# Editing an antibody Fv against an ABM domain-containing protein

The starting design was an antibody Fv set against a largely helical face of an ABM domain-containing protein from Vibrionaceae. All structures and outcomes here are model predictions, not experimental results.

Target sequence: MENVIEIVQFKLKEGTDTAQFLADSEATLSFITKSEGFLYRSLSLNEETLQWTDVTYWKTMENAKAAFDDFMKHEQAQQMVSHIEENSVVMSHGVVKMDAMSKCT

Starting design: VH: QVQLVQSGAEVKKPGASVKVSCKAFGYTFTKYHIHWVRQAPGQGLEWVGWIDPKDGETNYAQKFQGRVTMTRDTSISTAYMELSRLRSDDTAVYYCARKINLFGVLDIWGQGTMVTVSS VL: DIQMTQSPSSVSASVGDRVTIACRASESVRQFLNWYQQRPGKAPQLLIYAVDNLASGVPSRFSGSGSGTDFTLTINSLQPEDFATYYCQQYRNGGITFGGGTKLEIK

The predicted pose of the binder on its target:
């Protein structure tokens, strides 16, 4: 099975406390990291455009789709998403064709 | 179990007002918007508006501006929709529904409340 | 407001058939397109969200596709429980609009 990425890009609502958004985002790790097929997640900010990018890696497309549906049901996830300007959200998936990781333990 | 339970059917005369309640069970009421949607007999779904239970902020469809008021009581996890100056074409089933915070999804619906407006 | 046009308004089909229902928005709704199923006398139920994501418990014979302004709901190998009315719904700019509905009837 080829690995899959899920990319979600968005902007926060005007006036959002970034530290609170990050705390709420970290709270979702309690269930996301335990989801079947979870491999990796990063949440990043383009400080020039104020666009956030949330990338998750999954073992299969089925894993990614199931995890997203589960994410939508968790109140911790709904708390994180409440900071997001909903109209700004773009979501997509990609099939991993090449990857690399630095050598470390 | 997550659910929304609405008040019972109402029969009203033209010019009256009606207030429909929607009680939430099994989830944190203040974390989700409540939307109201109506359906006239044999017709499609029509959006009325939403309320944010956390602070009482509302957004109404233009058609209902000035006639609809949405409120809530967080102590009993209940949302309300009041429609005034009723007319016969307001006869419909009125639903409340919970919106999750992404993509505008209405994931849980109440059972509906029939409001009949007749002379 | 964004207008949502569904077609056809009704369709007659047999168990085992493949049915496609179309939904067109008057302007781009990007990925903010959801589908609901409504059985007679019941409240609507979420079927598909964000174009192509099946809600929990929805059989894999249902699928969604499209982007921007043109979207489709496809039901492969119809089952008796699939005879219902289907609505598309957009969410953009803080408001909701539903399509006019498509009634799926047994032939």
């Amino acid at each position: 099975m080829e690995n899959v990425i899920e990319i979600v890009q968005f902007k926060l609502k005007e006036g959002t406390d970034t530290a609170q958004f990050l705390a709420d985002s970290e709270a979702t790790l309690s269930f996301i990291t335990k989801s079947e097929g979870f491999l990796y997640r990063s949440l990043s900010l383009n400080e020039e455009t104020l666009q956030w990018t949330d990338v998750t890696y999954w073992k299969t497309m089925e894993n990614a789709k199931a995890a997203f549906d589960d994410f939508m049901k968790h109140e911790q996830a709904q708390q994180m998403v409440s900071h997001i300007e909903e109209n700004s959200v773009v979501m997509s998936h990609g099939v991993v064709k090449m990857d690399a990781m630095s050598k470390c333990t | 179990q997550v659910q929304l339970v609405q008040s019972g059917a109402e029969v009203k005369k033209p010019g009256a007002s009606v207030k429909v309640s929607c009680k939430a069970f099994g989830y944190t009421f203040t974390k989700y918007h409540i939307h109201w949607v109506r359906q006239a007999p044999g017709q499609g779904l029509e959006w009325v508006g939403w309320i944010d239970p956390k602070d009482g902020e509302t957004n109404y469809a233009q058609k209902f501006q000035g006639r609809v008021t949405m409120t809530r009581d967080t102590s009993i996890s209940t949302a309300y929709m009041e429609l005034s100056r009723l007319r016969s074409d307001d006869t419909a089933v009125y639903y409340c529904a919970r919106k999750i915070n992404l993509f505008g999804v209405l994931d849980i619906w109440g059972q509906g409340t029939m409001v009949t407006v007749s002379s | 407001d964004i207008q949502m046009t569904q077609s056809p308004s009704s369709v007659s089909a047999s168990v085992g058939d493949r049915v496609t229902i179309a939904c067109r928005a008057s302007e781009s709704v990007r990925q903010f397109l959801n589908w609901y199923q409504q059985r007679p006398g019941k409240a609507p139920q979420l079927l598909i969200y964000a174009v192509d994501n099946l809600a929990s418990g929805v059989p894999s014979r249902f699928s969604g596709s499209g982007s921007g302004t043109d979207f489709t709901l496809t039901i492969n190998s119809l089952q008796p429980e699939d005879f219902a009315t289907y609505y598309c719904q957009q969410y953009r700019n803080g408001g909701i609009t539903f399509g006019g509905g498509t009634k799926l009837e047994i032939k």

Residues are numbered sequentially along each chain. Antibody residues are marked heavy or light, and the rest belong to the target.

CDR-H3 sat at the centre of the interface. Heavy L102 and heavy F103 together covered a hydrophobic patch formed by F68, M72, V81, V89 and M91. Nearby, E86 accepted hydrogen bonds from the loop's backbone and formed a salt bridge with heavy K99. Around this centre, CDR-H1 met E75 and Q78, CDR-L1 and CDR-L3 lay along the stretch from E86 to M91, and CDR-L2 reached K65, D69 and K73.

Each variant was made from the best design so far, the incumbent, and compared with it.

## Light R30->L

In CDR-L1, light R30 hydrogen-bonded to the backbone of N87 and V89. With leucine there, predicted binding was far weaker, and the starting design remained the incumbent.

The variant could not be placed reliably on the target, so its contacts offer no explanation. A branched hydrophobic side chain may be poorly suited to a spot beside polar backbone groups.

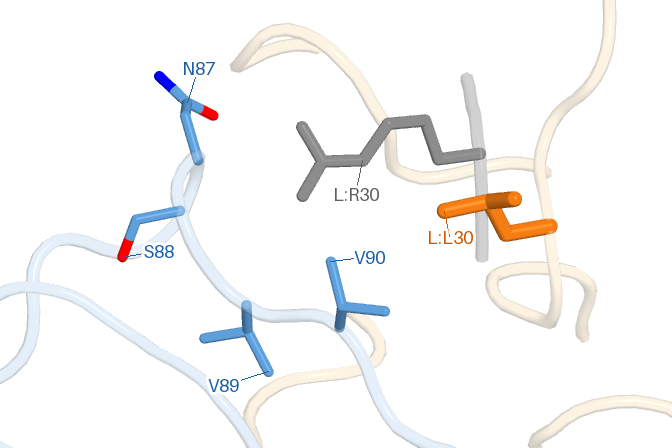
Light R30->L beside target N87 to V90, with the old side chain in gray, the new one in orange and target residues in blue. These views use one predicted model apiece and draw its polar contacts as dashes; the description keeps to bonds found in a majority of the models.

## Light R92->Q

Light R92, in CDR-L3, only grazed N87. The glutamine variant scored above the incumbent and replaced it.

Glutamine made equally little contact, so the interface does not explain the gain. Removing a positive charge may have helped indirectly.

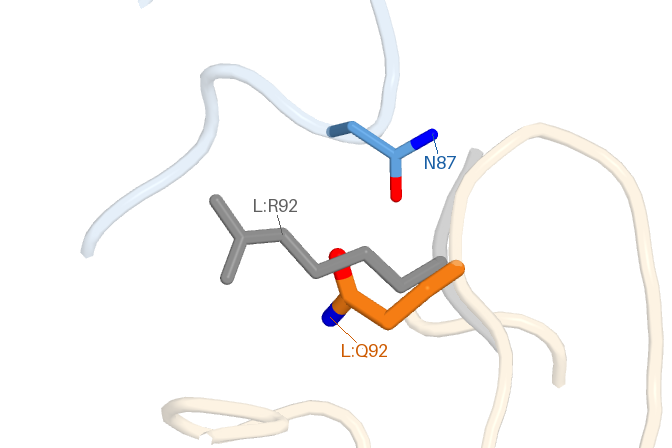
Light R92->Q near target N87.

## Heavy K31->L

This edit put leucine in CDR-H1, where heavy K31 had made only glancing contact with E75 and Q79. Computed binding went up, and the edit was carried forward with light Q92.

The leucine packed against E75, Q78 and Q79. Although polar at their tips, glutamate and glutamine have hydrocarbon stems, which probably gave leucine a useful surface along this helix.

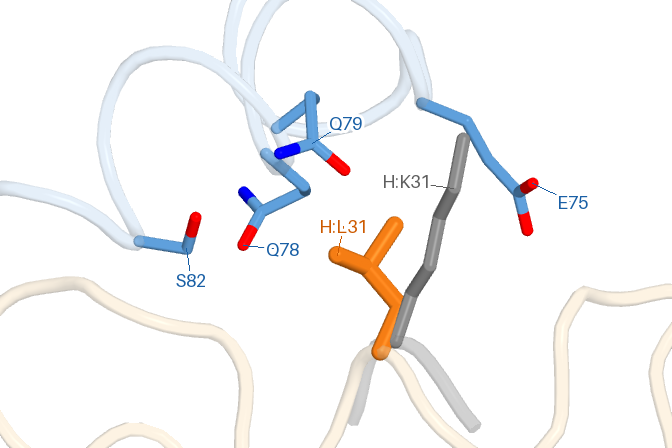
Heavy K31->L with target E75, Q78, Q79 and S82.

## Heavy G104->N

Heavy G104 supplied a backbone hydrogen bond from CDR-H3 to E86. When it became asparagine, the modelled interaction got weaker, and the edit was dropped.

Asparagine kept the bond and added packing against E86. However, light Y91 lost contacts with E86 and N87, and light R30 lost its bond to V89. A side chain here may crowd the neighbouring light-chain loops.

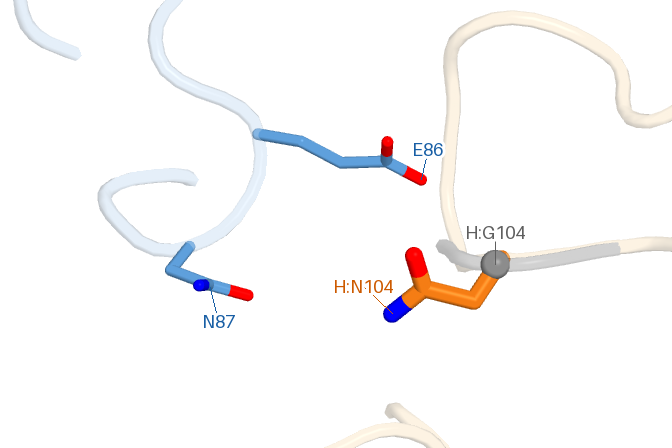
Heavy G104->N beside target E86 and N87.

## Light Y49->D

The framework residue light Y49 rested against F68 and M72 and hydrogen-bonded to D69. Replacing it with aspartate had a strongly negative predicted effect, so the incumbent stayed.

Aspartate retained only the contact with F68, and contacts shifted across CDR-H1 and CDR-H3. The likely cause was a negative charge placed near D69 and against a hydrophobic surface, where it would be both repelled and poorly solvated.

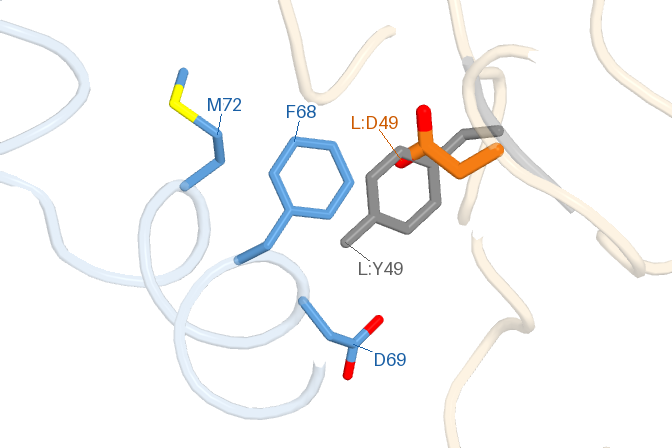
Light Y49->D with target F68, D69 and M72.

## Heavy F103->I and light R30->K

Isoleucine replaced heavy F103, which covered F68, V89 and M91 and bonded to E86 through its backbone. Lysine replaced light R30, the partner of the N87 and V89 backbone. The pair scored below the incumbent and was not kept.

Isoleucine reached only F68, and lysine bonded only to N87. Light Y91 gained a bond to E86, but heavy G104 lost its own, and light Q31 came away from M91. Poorer coverage of the hydrophobic patch is a plausible cause, though the two edits cannot be separated.

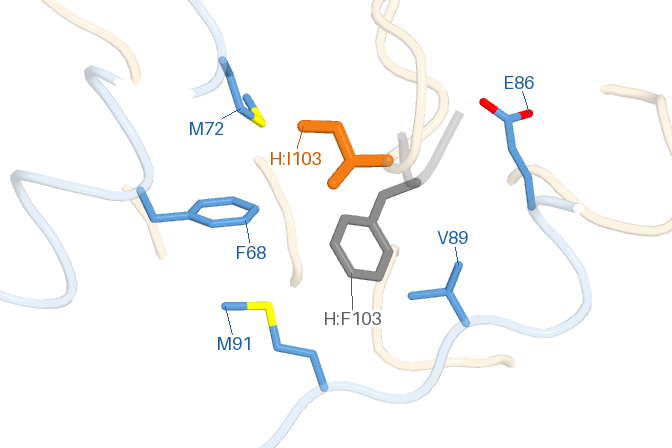
Heavy F103->I with target F68, M72, E86, V89 and M91.

## Heavy F103->K

Here the ring of heavy F103, lying across F68, V89 and M91, was exchanged for lysine. Computed binding went down sharply, and phenylalanine was retained.

Lysine lay against F68 and M72 and formed a salt bridge with D69, giving up V89, M91 and the backbone bond to E86. Heavy I100 and heavy N101 also lost contacts. The new ion pair apparently could not repay the lost packing and the disturbance to the loop.

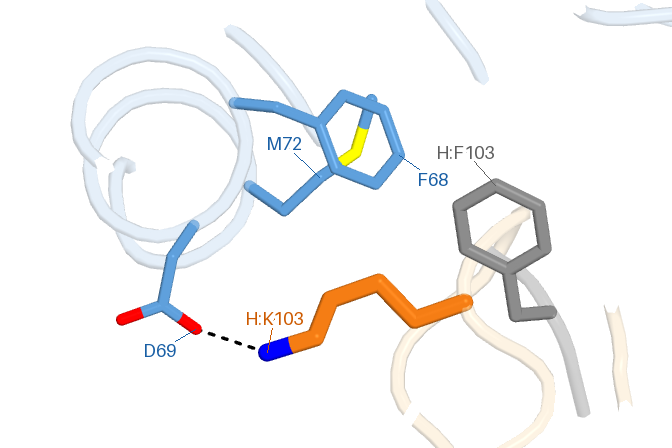
Heavy F103->K near target F68, D69 and M72, with the old binder laid onto the new pose.

## Light Y91->D

In the incumbent, light Y91 of CDR-L3 packed against E86 and N87 and made a backbone hydrogen bond to N87. Predicted binding was weaker with aspartate, and the edit was set aside.

Those contacts gave way to a carboxylate close to that of E86, and heavy L31 lost its packing against Q78 and Q79. Repulsion between like charges probably added to the cost of losing the ring.

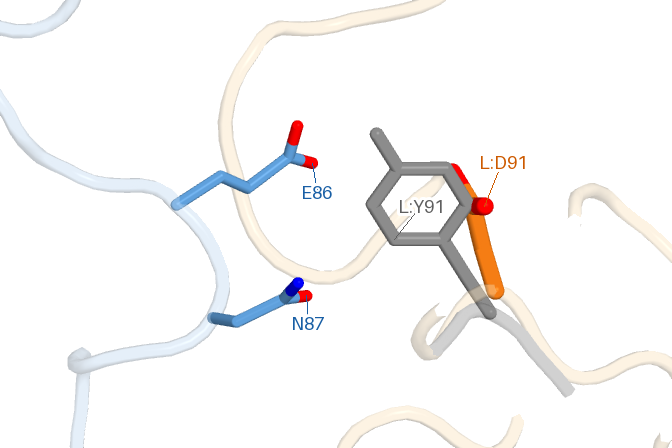
Light Y91->D beside target E86 and N87.

## Light F32->M

Light F32, in CDR-L1, also lay against E86 and N87. A methionine variant scored about level with the incumbent and did not displace it.

Methionine packed against the same residues, although light R30 lost its bond to V89. Hydrophobic bulk seems sufficient here, even without an aromatic ring.

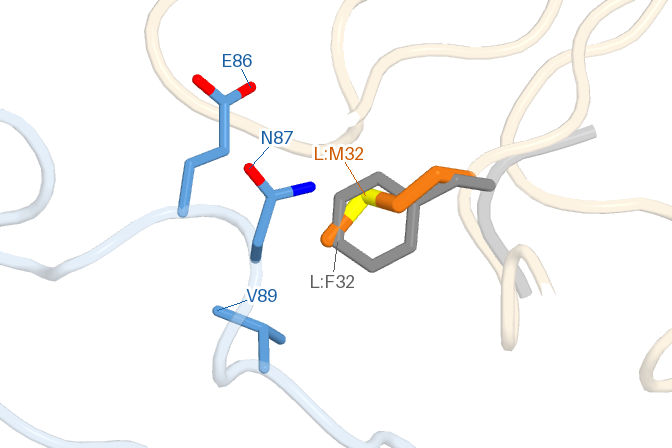
Light F32->M with target E86, N87 and V89.

## Heavy I100->L and light L54->Y

Heavy I100, in CDR-H3, packed against M72, while light L54, in CDR-L2, just brushed D69. With leucine and tyrosine in their respective places, the modelled interaction got stronger, and this variant became the incumbent.

Heavy L100 reached Q78 as well as M72. Light Y54 remained at the margin, but its neighbour, light N53, now packed against F68. Either a better leucine fit or a small adjustment of CDR-L2 could account for the gain, since neither edit was tried alone.

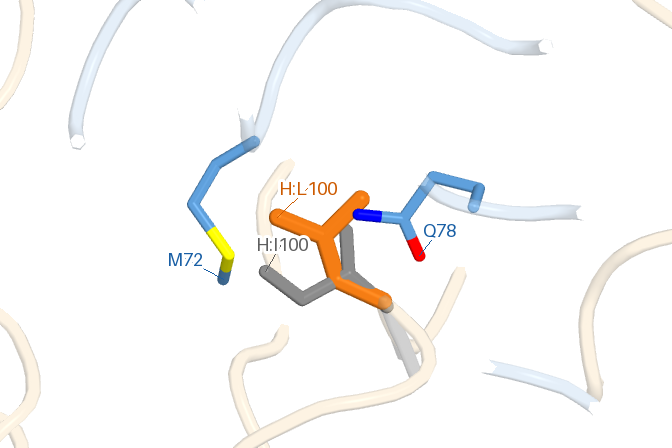
Heavy I100->L with target M72 and Q78.

## Heavy Y32->I and light Y91->H

Heavy Y32, resting on E75 and Q78 from CDR-H1, became isoleucine. Light Y91, which packed against E86 and bonded to N87, became histidine. The predicted effect was negative, and both tyrosines stayed.

Isoleucine hardly reached Q78, and histidine only skimmed E86 and N87. Lost packing at one or both sites probably outweighed the contacts gained by light Y49 and light D52.

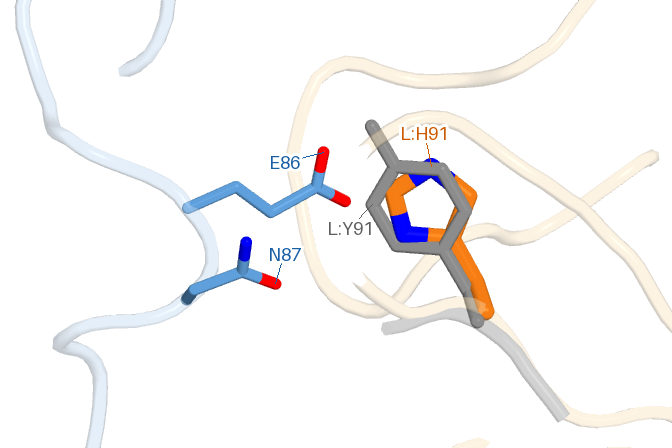
Light Y91->H beside target E86 and N87.

## Heavy F103->N

Asparagine was placed where heavy F103 had spanned F68, V89 and M91. This variant scored far below the incumbent and was discarded.

The backbone bond to E86 survived, but the side-chain packing vanished, along with light-chain contacts to M72, V89 and M91. This suggests that the backbone bond is not enough, and that the patch needs a large nonpolar partner.

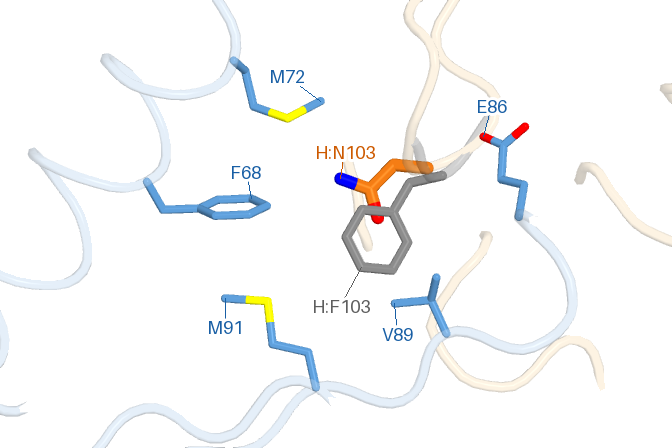
Heavy F103->N with target F68, M72, E86, V89 and M91.

## Light Y49->N

Light Y49, still packed against F68 and M72 and bonded to D69, was changed to asparagine. Computed binding was about the same, and the incumbent stood.

Asparagine made only faint contact with F68 and M72, so the tyrosine's interactions appear dispensable. Asparagine and aspartate are nearly equal in size, which points to charge as the reason for the earlier large loss at this position.

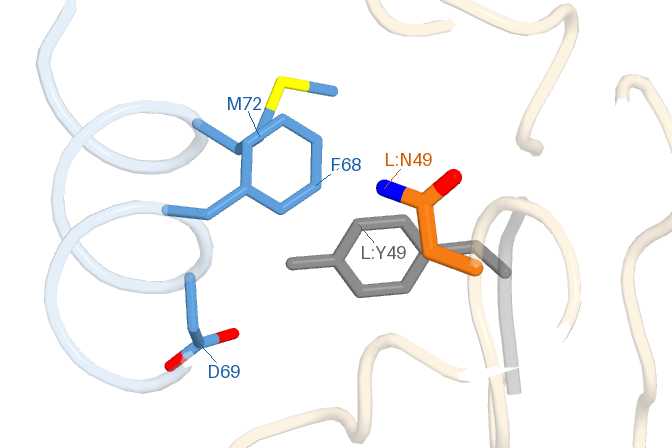
Light Y49->N with target F68, D69 and M72.

## Heavy L102->D and heavy F103->A

Heavy L102 nestled among F68, M72, V81 and V89, next to heavy F103 on F68, V89 and M91, and both backbones bonded to E86. Changing them to aspartate and alanine made predicted binding far weaker. Neither edit was kept.

No dependable arrangement of the complex emerged. Putting a charge into the hydrophobic patch while removing the adjacent ring probably dismantled the core, although each edit's share is unknown.

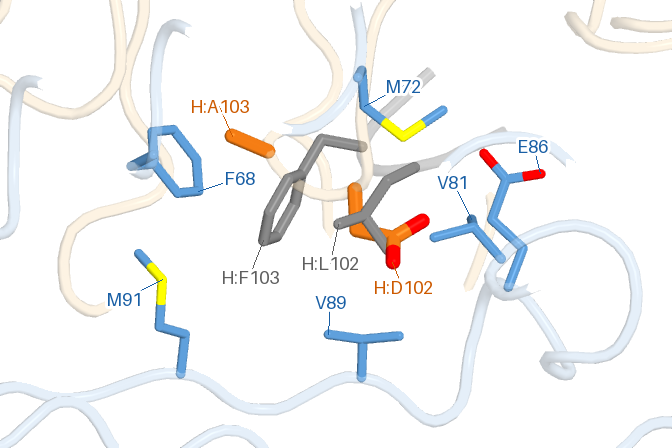
Heavy L102->D and heavy F103->A with target F68, M72, V81, E86, V89 and M91.

## Heavy F103->M

Methionine took the place of heavy F103 over F68, V89 and M91. The modelled interaction got weaker, leaving the incumbent unchanged.

Methionine preserved the packing against F68 and M91 and the backbone bond to E86, but missed V89. The loss was smaller than with lysine or asparagine, suggesting that hydrophobicity does part of the job and the ring's breadth does the rest.

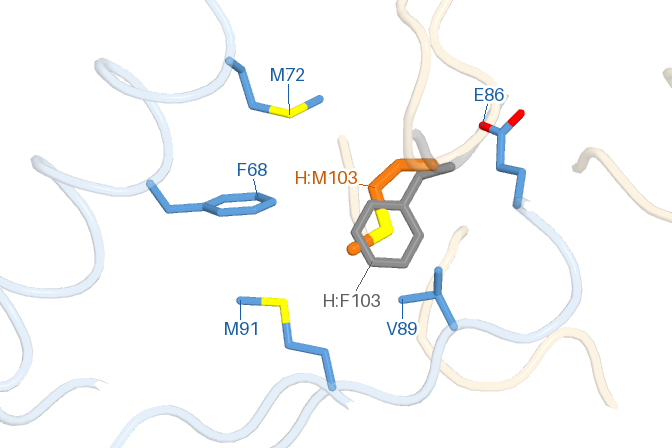
Heavy F103->M with target F68, M72, E86, V89 and M91.

## Heavy K99->Q

At the base of CDR-H3, heavy K99 formed the salt bridge with E86. With glutamine in its place, computed binding fell steeply, so lysine stayed.

The variant's position on the target was too uncertain for contacts to be assigned. Glutamine can donate hydrogen bonds but has no charge, and E86, surrounded by antibody loops, probably needs a countercharge.

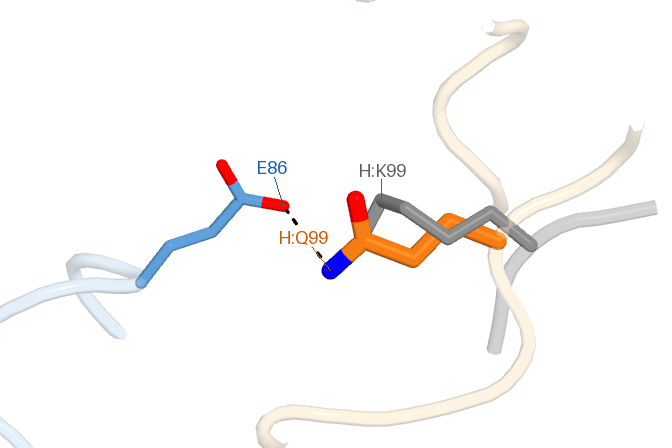
Heavy K99->Q beside target E86.

## Light R30->G

This edit removed the side chain with which light R30 bonded to the backbone of N87 and V89. The predicted effect was roughly neutral, and the incumbent was retained.

Glycine made no lasting contact with the target, so the arginine's bonds seem to have added little. The large loss with leucine therefore more likely came from introducing leucine than from removing arginine.

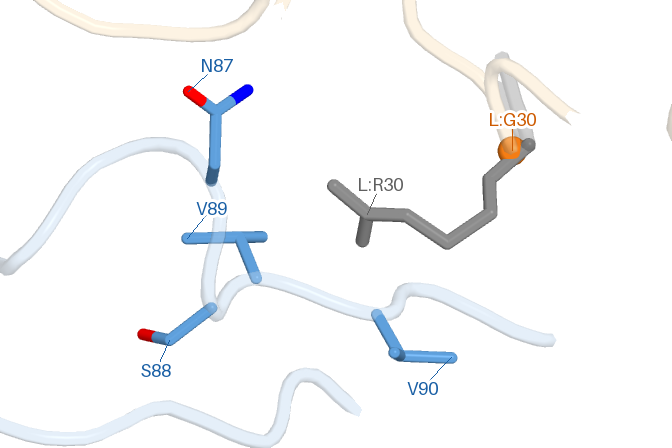
Light R30->G beside target N87 to V90.

## Heavy Y32->N

Heavy Y32, packed against E75 and Q78, was replaced by asparagine. Predicted binding was essentially unchanged, and the edit was not carried forward.

Asparagine hydrogen-bonded to Q78, perhaps offsetting the lost packing, and light D52 gained a backbone bond to K65. The ring thus seems replaceable, though this does not establish which edit caused the loss when heavy Y32->I was paired with light Y91->H.

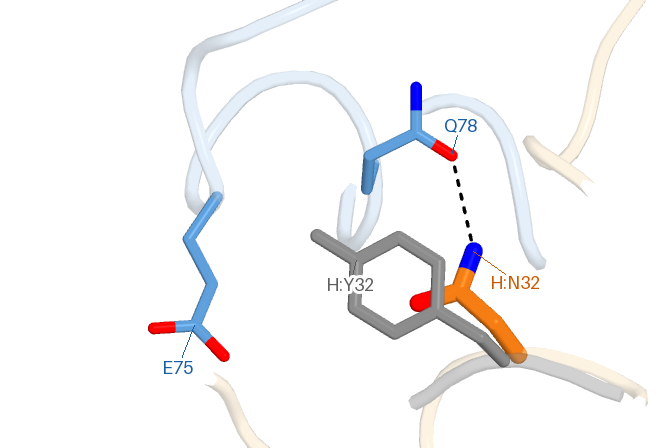
Heavy Y32->N with target E75 and Q78.

## The final design

The best design carried light R92->Q, heavy K31->L, heavy I100->L and light L54->Y. It scored far above the starting design, and its interface was predicted with confidence.

Final design: VH: QVQLVQSGAEVKKPGASVKVSCKAFGYTFTLYHIHWVRQAPGQGLEWVGWIDPKDGETNYAQKFQGRVTMTRDTSISTAYMELSRLRSDDTAVYYCARKLNLFGVLDIWGQGTMVTVSS VL: DIQMTQSPSSVSASVGDRVTIACRASESVRQFLNWYQQRPGKAPQLLIYAVDNYASGVPSRFSGSGSGTDFTLTINSLQPEDFATYYCQQYQNGGITFGGGTKLEIK

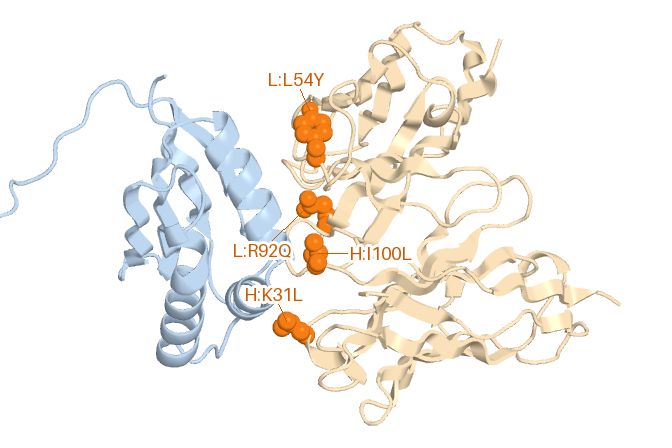
The final complex, with the target in pale blue, the binder in pale orange and the side chains that differ from the start as orange spheres.

## What the predictions favor

Above all, the predictions favor a CDR-H3 that covers the hydrophobic patch and satisfies E86. Phenylalanine at heavy 103 outperformed every replacement tried. Leucine at heavy 102 appears to share that role, although it was edited only in a pair. Around E86, the preferred arrangement is a positive charge at heavy 99, glycine at heavy 104 and tyrosine at light 91, with phenylalanine or methionine at light 32.

Outside this core, computed binding benefits from leucine at heavy 31, glutamine at light 92, and leucine at heavy 100 together with tyrosine at light 54. Some well-connected side chains seem less important than their contacts suggest: light 30 tolerated glycine, and light 49 and heavy 32 tolerated asparagine.

The predictions argue against small, polar or charged residues on the hydrophobic patch, acidic residues near D69 or E86, and leucine at light 30. They also disfavor crowding heavy 104 or leaving E86 without its positive partner.